# Mutating a minibinder against a helix-turn-helix regulator

The target was a helix-turn-helix transcriptional regulator from Pseudomonadota, possibly a single domain of the protein.

Target sequence: MQTTDFLNQLKAAYGLTSDYQLAKKLSITTSAITNYRSGRSFLNDEMALKVADLLEVDPLIVMACVHAERYSRAGSYEVFNFWADVAERAMSANDKMTHNAA

Its site was largely helical, with the N-terminus alongside, and combined nonpolar and charged side chains. A 67-residue minibinder met it mainly through its first and third helices.

Starting design: SSPYADNLRARFERNRSKFSPESIAEIERELAELDRLLAVFPPDSPEVKDQVAVTFGVLMAVLLKDQ

All structures and binding effects described here were computed, and only experiments could confirm them. Each mutant was made from, and compared with, the best design so far, called the template. Mutations always refer to the binder.

## 1. D50N

Asp50, in the third helix, formed a salt bridge with the target's Arg73. The mutant matched the template in silico and was not retained. Asn50 hydrogen-bonded to the same arginine, suggesting that the charge was dispensable.

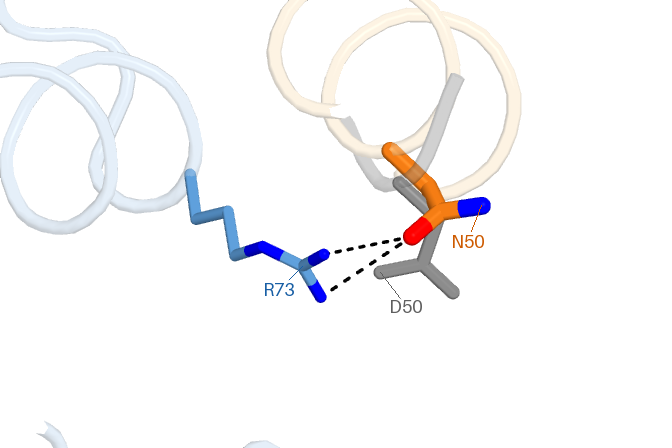
D50N beside target Arg73, with the old side chain gray, the new one orange and target residues blue. Each close-up shows one of several predicted models, with close polar atoms joined by dashes; a bond that most other predictions lack is treated as absent in the text.

## 2. Y4D

Tyr4, in the first helix, lay against the target's Ser72, Tyr77 and Phe80 and hydrogen-bonded to the backbone of Ser76 and Tyr77. The mutant underperformed in silico. Asp4 only grazed the two aromatic rings, for which a short, charged side chain was probably a poor cover.

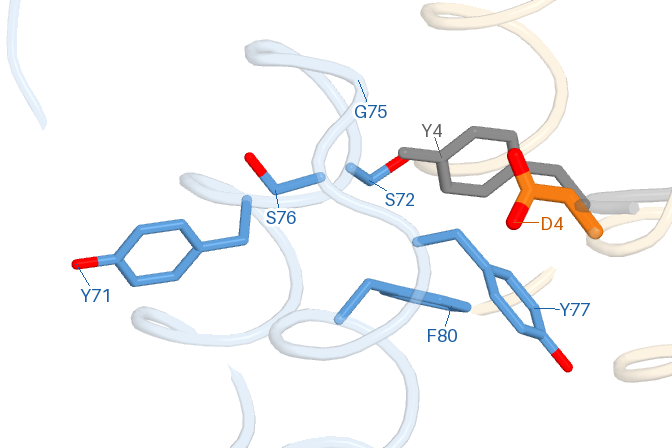
Y4D near target Ser72, Tyr77 and Phe80.

## 3. Y4R+A53L+A61Q

Tyr4 was replaced again, together with third-helix Ala53 and Ala61, which touched the target's Arg73 and Met1, respectively. In silico, this combination underperformed. Arg4 retained only Tyr77, Leu53 met Gln2, Glu69 and Ser72, and Gln61 stayed on Met1. Poorer coverage of the aromatic patch may have contributed, although no mutation was isolated.

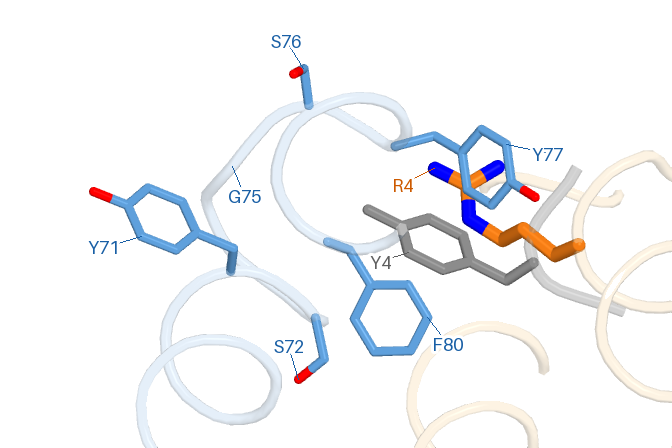
Y4R near target Ser72, Tyr77 and Phe80.

## 4. K49R+D50N+L64W

Along the third helix, Lys49 and Asp50 engaged the target's Arg73, while Leu64 touched Met91. The mutant outperformed the template in silico and replaced it.

Arg49 rested on the target's Arg73 and Ala74 and hydrogen-bonded to the backbone of Tyr71, Ser72 and Gly75, whereas Asn50 hardly reached Arg73. Trp64 extended across Met1, Phe6, Val57 and Met91, a nonpolar surface suited to a broad indole ring. Since D50N alone had been neutral, the gain plausibly came from one or both of the other mutations.

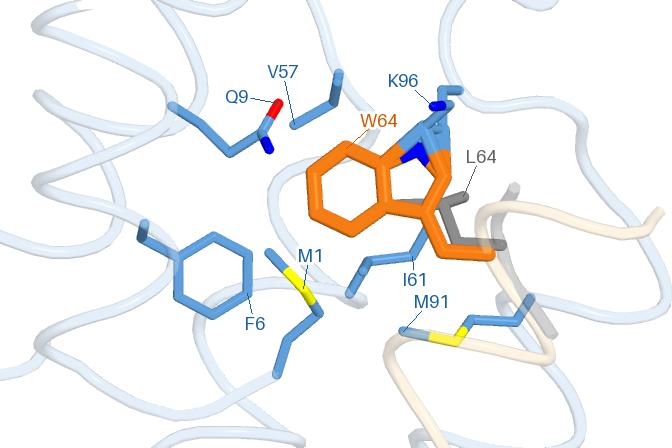
L64W among target Met1, Phe6, Val57 and Met91.

## 5. Y4M

Tyr4 still contacted the target's Tyr77 and Phe80, with a hydrogen bond to the Tyr77 backbone. Methionine outperformed it in silico and was carried forward. Met4 gave up the hydrogen bond but kept both rings covered. Taken with the aspartate and arginine mutants, this suggested that nonpolar packing mattered most here, and that a flexible chain could supply it well.

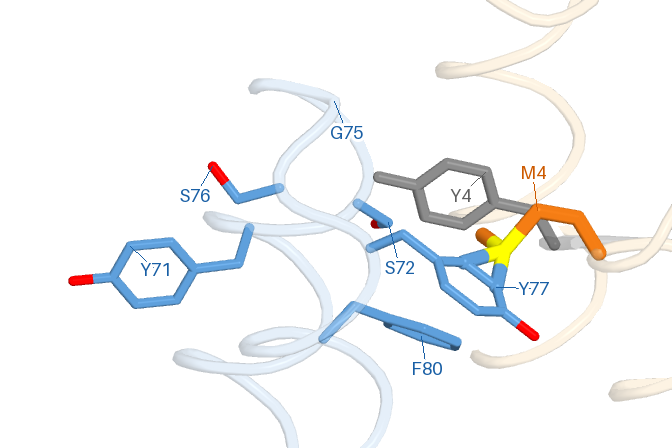
Y4M near target Tyr77 and Phe80.

## 6. L31H

Leu31, in the second helix, made no lasting contact with the target. The result in silico was essentially unchanged, and the template stood. His31 likewise stayed clear of the interface.

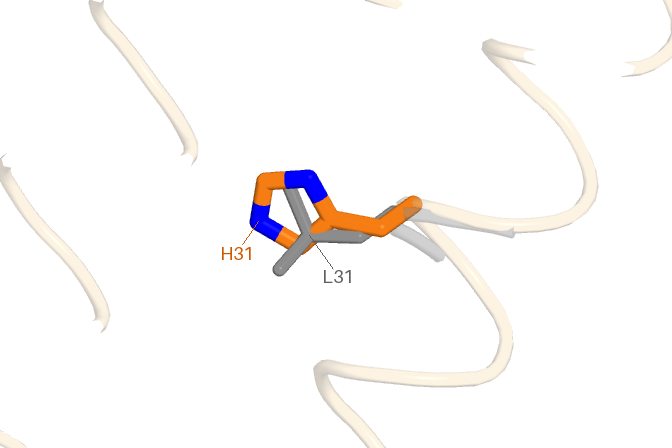
L31H, with no target residue near enough to be drawn.

## 7. R11L+R49S+W64N

Arg11, in the first helix, formed salt bridges with the target's Asp85 and Glu88 and hydrogen-bonded to the Asn81 backbone. Arg49 lay along Arg73 to Gly75, and Trp64 covered Met1, Val57, Ile61 and Met91 while hydrogen-bonding to Gln9.

The mutant underperformed by a wide margin in silico. Leu11 touched only Glu88, Ser49 only Arg73, and Asn64 only Met1 and Met91. Charge pairing and nonpolar coverage were lost together, so their shares could not be separated.

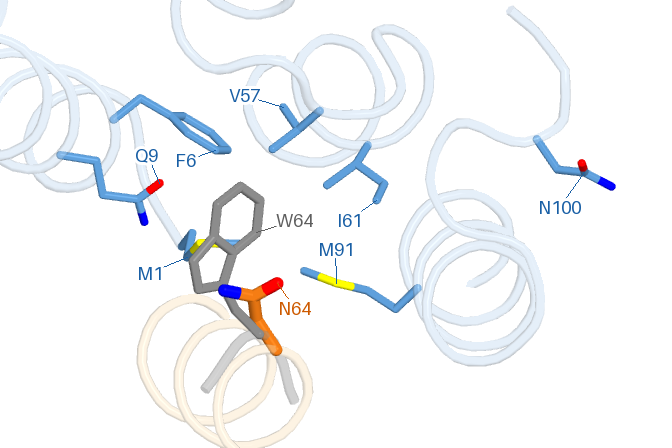
W64N near target Met1, Val57, Ile61 and Met91.

## 8. V54R

Val54, in the third helix, merely brushed the target's Gln2 and Arg73. The mutant performed on a par with the template in silico and was set aside. Arg54 only skimmed Gln2, so this peripheral position apparently had room for a long side chain but little use for it.

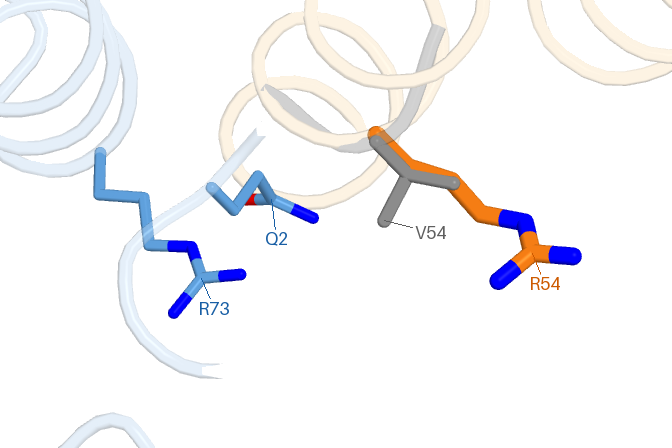
V54R near target Gln2 and Arg73.

## 9. R49K

Arg49 rested against the target's Arg73, Ala74 and Gly75. Restoring lysine produced a mutant that underperformed in silico. Lys49 touched the same residues, although binder Val52 lost contact with target Phe80. The comparison supported arginine, perhaps for its flat guanidinium group, but the contacts did not establish why.

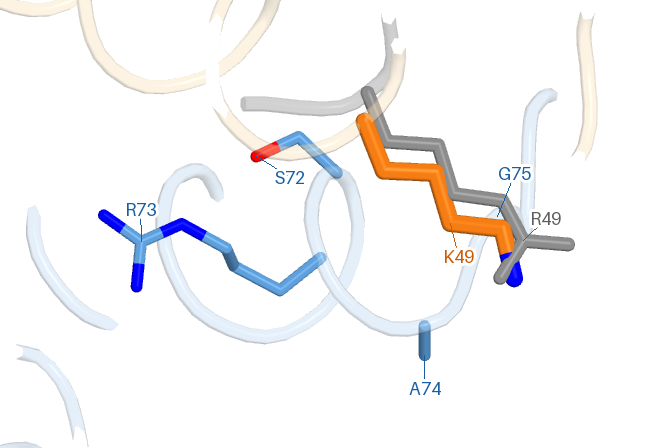
R49K beside target Arg73, Ala74 and Gly75.

## 10. K18Y

Lys18, in the first helix, hydrogen-bonded to the target's Ser92. Tyrosine made no appreciable difference in silico, and lysine was kept. Tyr18 found no steady partner, implying that the hydrogen bond had contributed little.

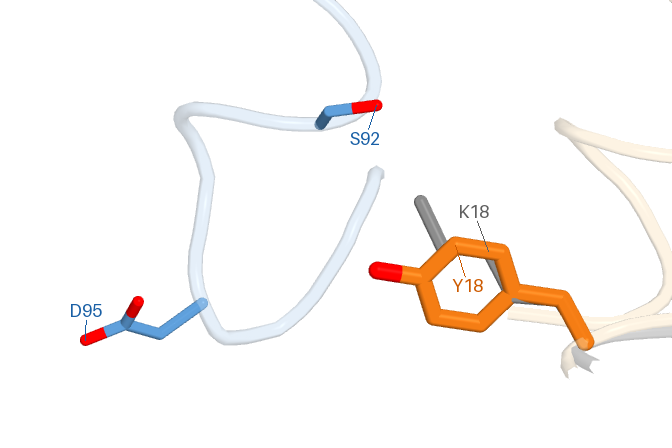
K18Y near target Ser92 and Asp95.

## 11. V54P

Val54, at the fringe of the target's Gln2 and Arg73, was now changed to proline. This mutant underperformed in silico, even though Pro54 packed against Gln2. Because arginine had been tolerated, the likely cause lay in the backbone: proline lacks the amide hydrogen that a regular helix requires.

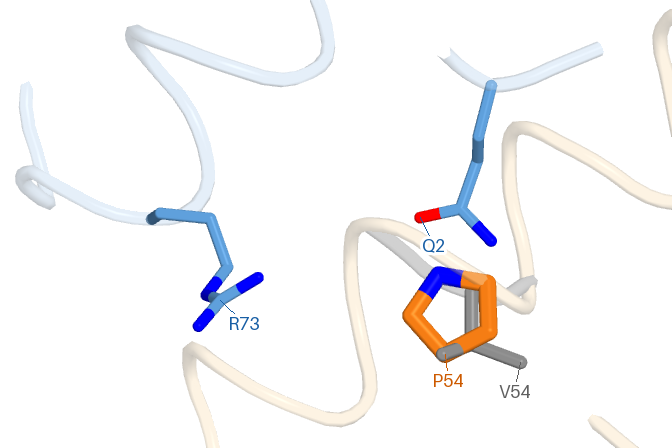
V54P near target Gln2 and Arg73.

## 12. V62G

Val62, in the third helix, had no persistent target contact. The mutant outperformed the template in silico and took its place. Gly62 made no contact either, though binder Trp64 gained packing against target Gln9. A subtle adjustment of the helix was possible, but the contacts offered no clear explanation, and glycine usually destabilizes helices.

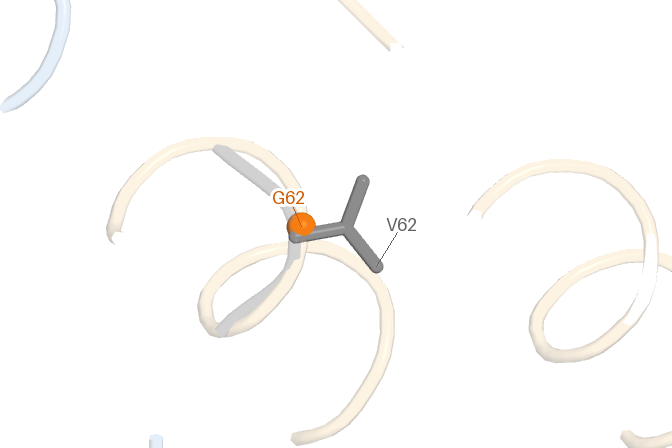
V62G, with no target residue close enough to be drawn.

## 13. N50I+G57L+Q67D

Asn50 hydrogen-bonded to the target's Arg73, Gly57 shared a backbone hydrogen bond with Met1, and Gln67, in the terminal loop, bonded to the Met91 backbone. Together, the mutations underperformed severely in silico.

Ile50 scarcely touched Arg73, Leu57 met Gln2, and the Asp67 backbone bonded to Lys96. Binder residues 57, 60 and 61 all lost Met1. Leucine may have crowded out the target's N-terminus, although the other mutations could also have been responsible.

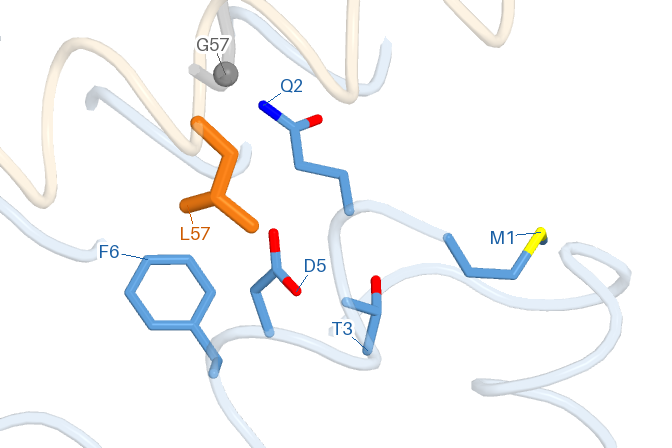
G57L near target Met1, Gln2 and Phe6.

## 14. F56L

Phe56, midway along the third helix, packed against the target's Ala68, Phe80, Ala84 and Ala87. Leucine underperformed in silico. It no longer reached Ala87, and binder Trp64 lost its contacts with target Gln9. The smaller side chain probably filled this alanine-lined surface less completely.

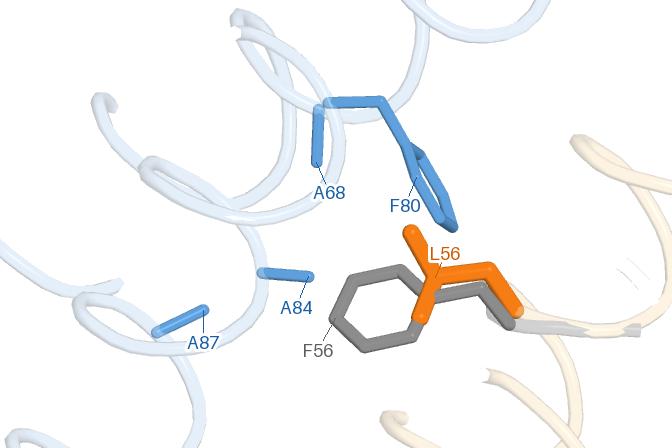
F56L among target Ala68, Phe80, Ala84 and Ala87.

## 15. V52I+A53D+W64V

In the third helix, Val52 touched the target's Ser72 and Phe80, Ala53 touched Arg73, and Trp64 spanned Gln9 and the nonpolar patch around Met1. In silico, the mutant underperformed the template heavily.

Asp53 gained a salt bridge with Arg73 and hydrogen bonds to Gln2 and Ser72. However, Ile52 only grazed Ser72, Val64 kept just Met91, and binder Arg49 lost its packing. The new polar contacts apparently could not offset these losses, which could not be assigned to one mutation.

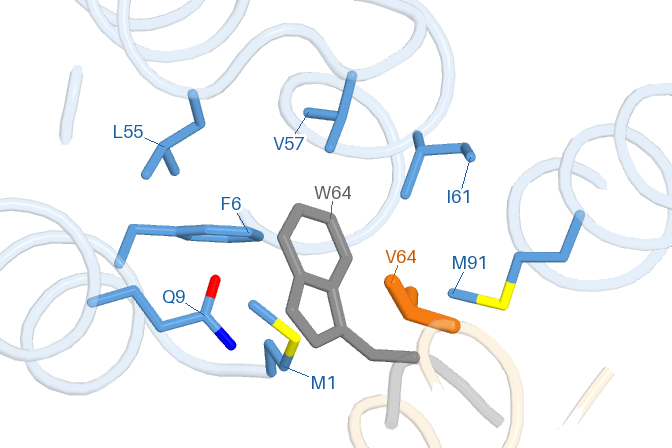
W64V near target Met1, Phe6, Val57, Ile61 and Met91.

## 16. M60Y

Met60, in the third helix, lay among the target's Met1, Cys65, Ala87, Glu88 and Met91. The tyrosine mutant greatly underperformed in silico. Tyr60 added a hydrogen bond to Glu88 but lost Met1 and Cys65, while binder Phe56 and Trp64 lost target Ala87 and Phe6, respectively. A rigid ring probably could not follow the contours that methionine had filled.

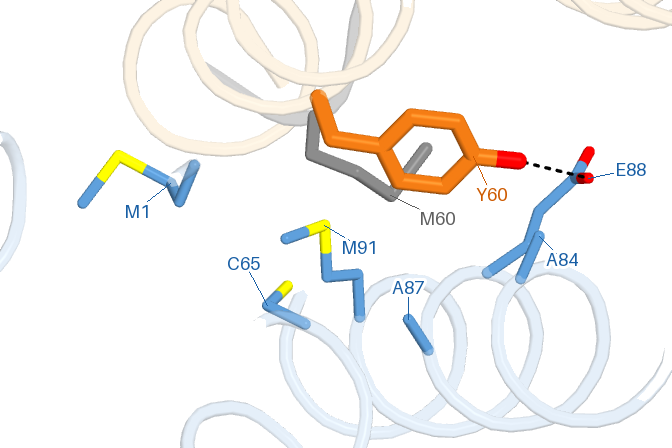
M60Y among target Met1, Cys65, Ala87, Glu88 and Met91.

## The resulting design and the target's preferences

The best design was mutant 12, carrying Y4M+K49R+D50N+V62G+L64W. It far outperformed the starting design in silico, and its interface was predicted with confidence.

Final sequence: SSPMADNLRARFERNRSKFSPESIAEIERELAELDRLLAVFPPDSPEVRNQVAVTFGVLMAGLWKDQ

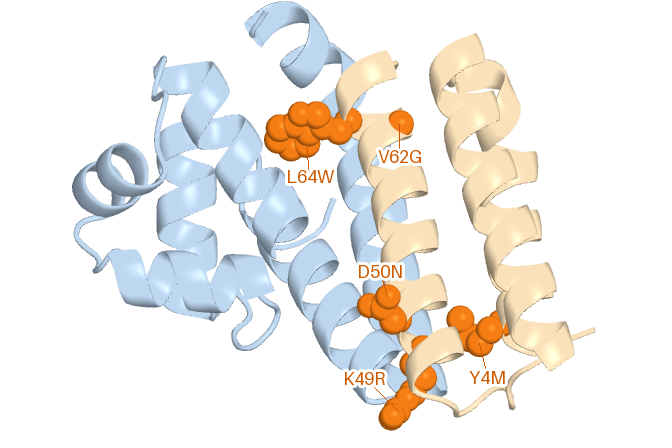
The final complex, with the target pale blue, the binder pale orange and side chains that differ from the start as orange spheres.

The predictions favored a nonpolar core on the binder's third helix: aromatic Phe56 against the target's Phe80 and nearby alanines, flexible Met60 between Cys65 and Met91, and broad Trp64 over Met1, Phe6, Val57 and Ile61. Around this core, they favored Met4 on target Tyr77 and Phe80, and Arg49 along Arg73 to Gly75. Binder Arg11 and Arg14 complemented the target's acidic Asp85 and Glu88 patch, and Gly57 allowed a close approach to Met1. Support for Arg11, Gly57 and Trp64 came only from combined mutations, and Arg14 was never varied. Gly62 was favored for unclear reasons, while positions 18, 31 and 50 tolerated the single substitutions tried.

The predictions argued against charge at position 4, proline at 54, a smaller side chain at 56 and tyrosine at 60, and more tentatively against enlarging 57 or shrinking 64. New hydrogen bonds and salt bridges did not rescue predicted binding in mutants that gave up nonpolar packing.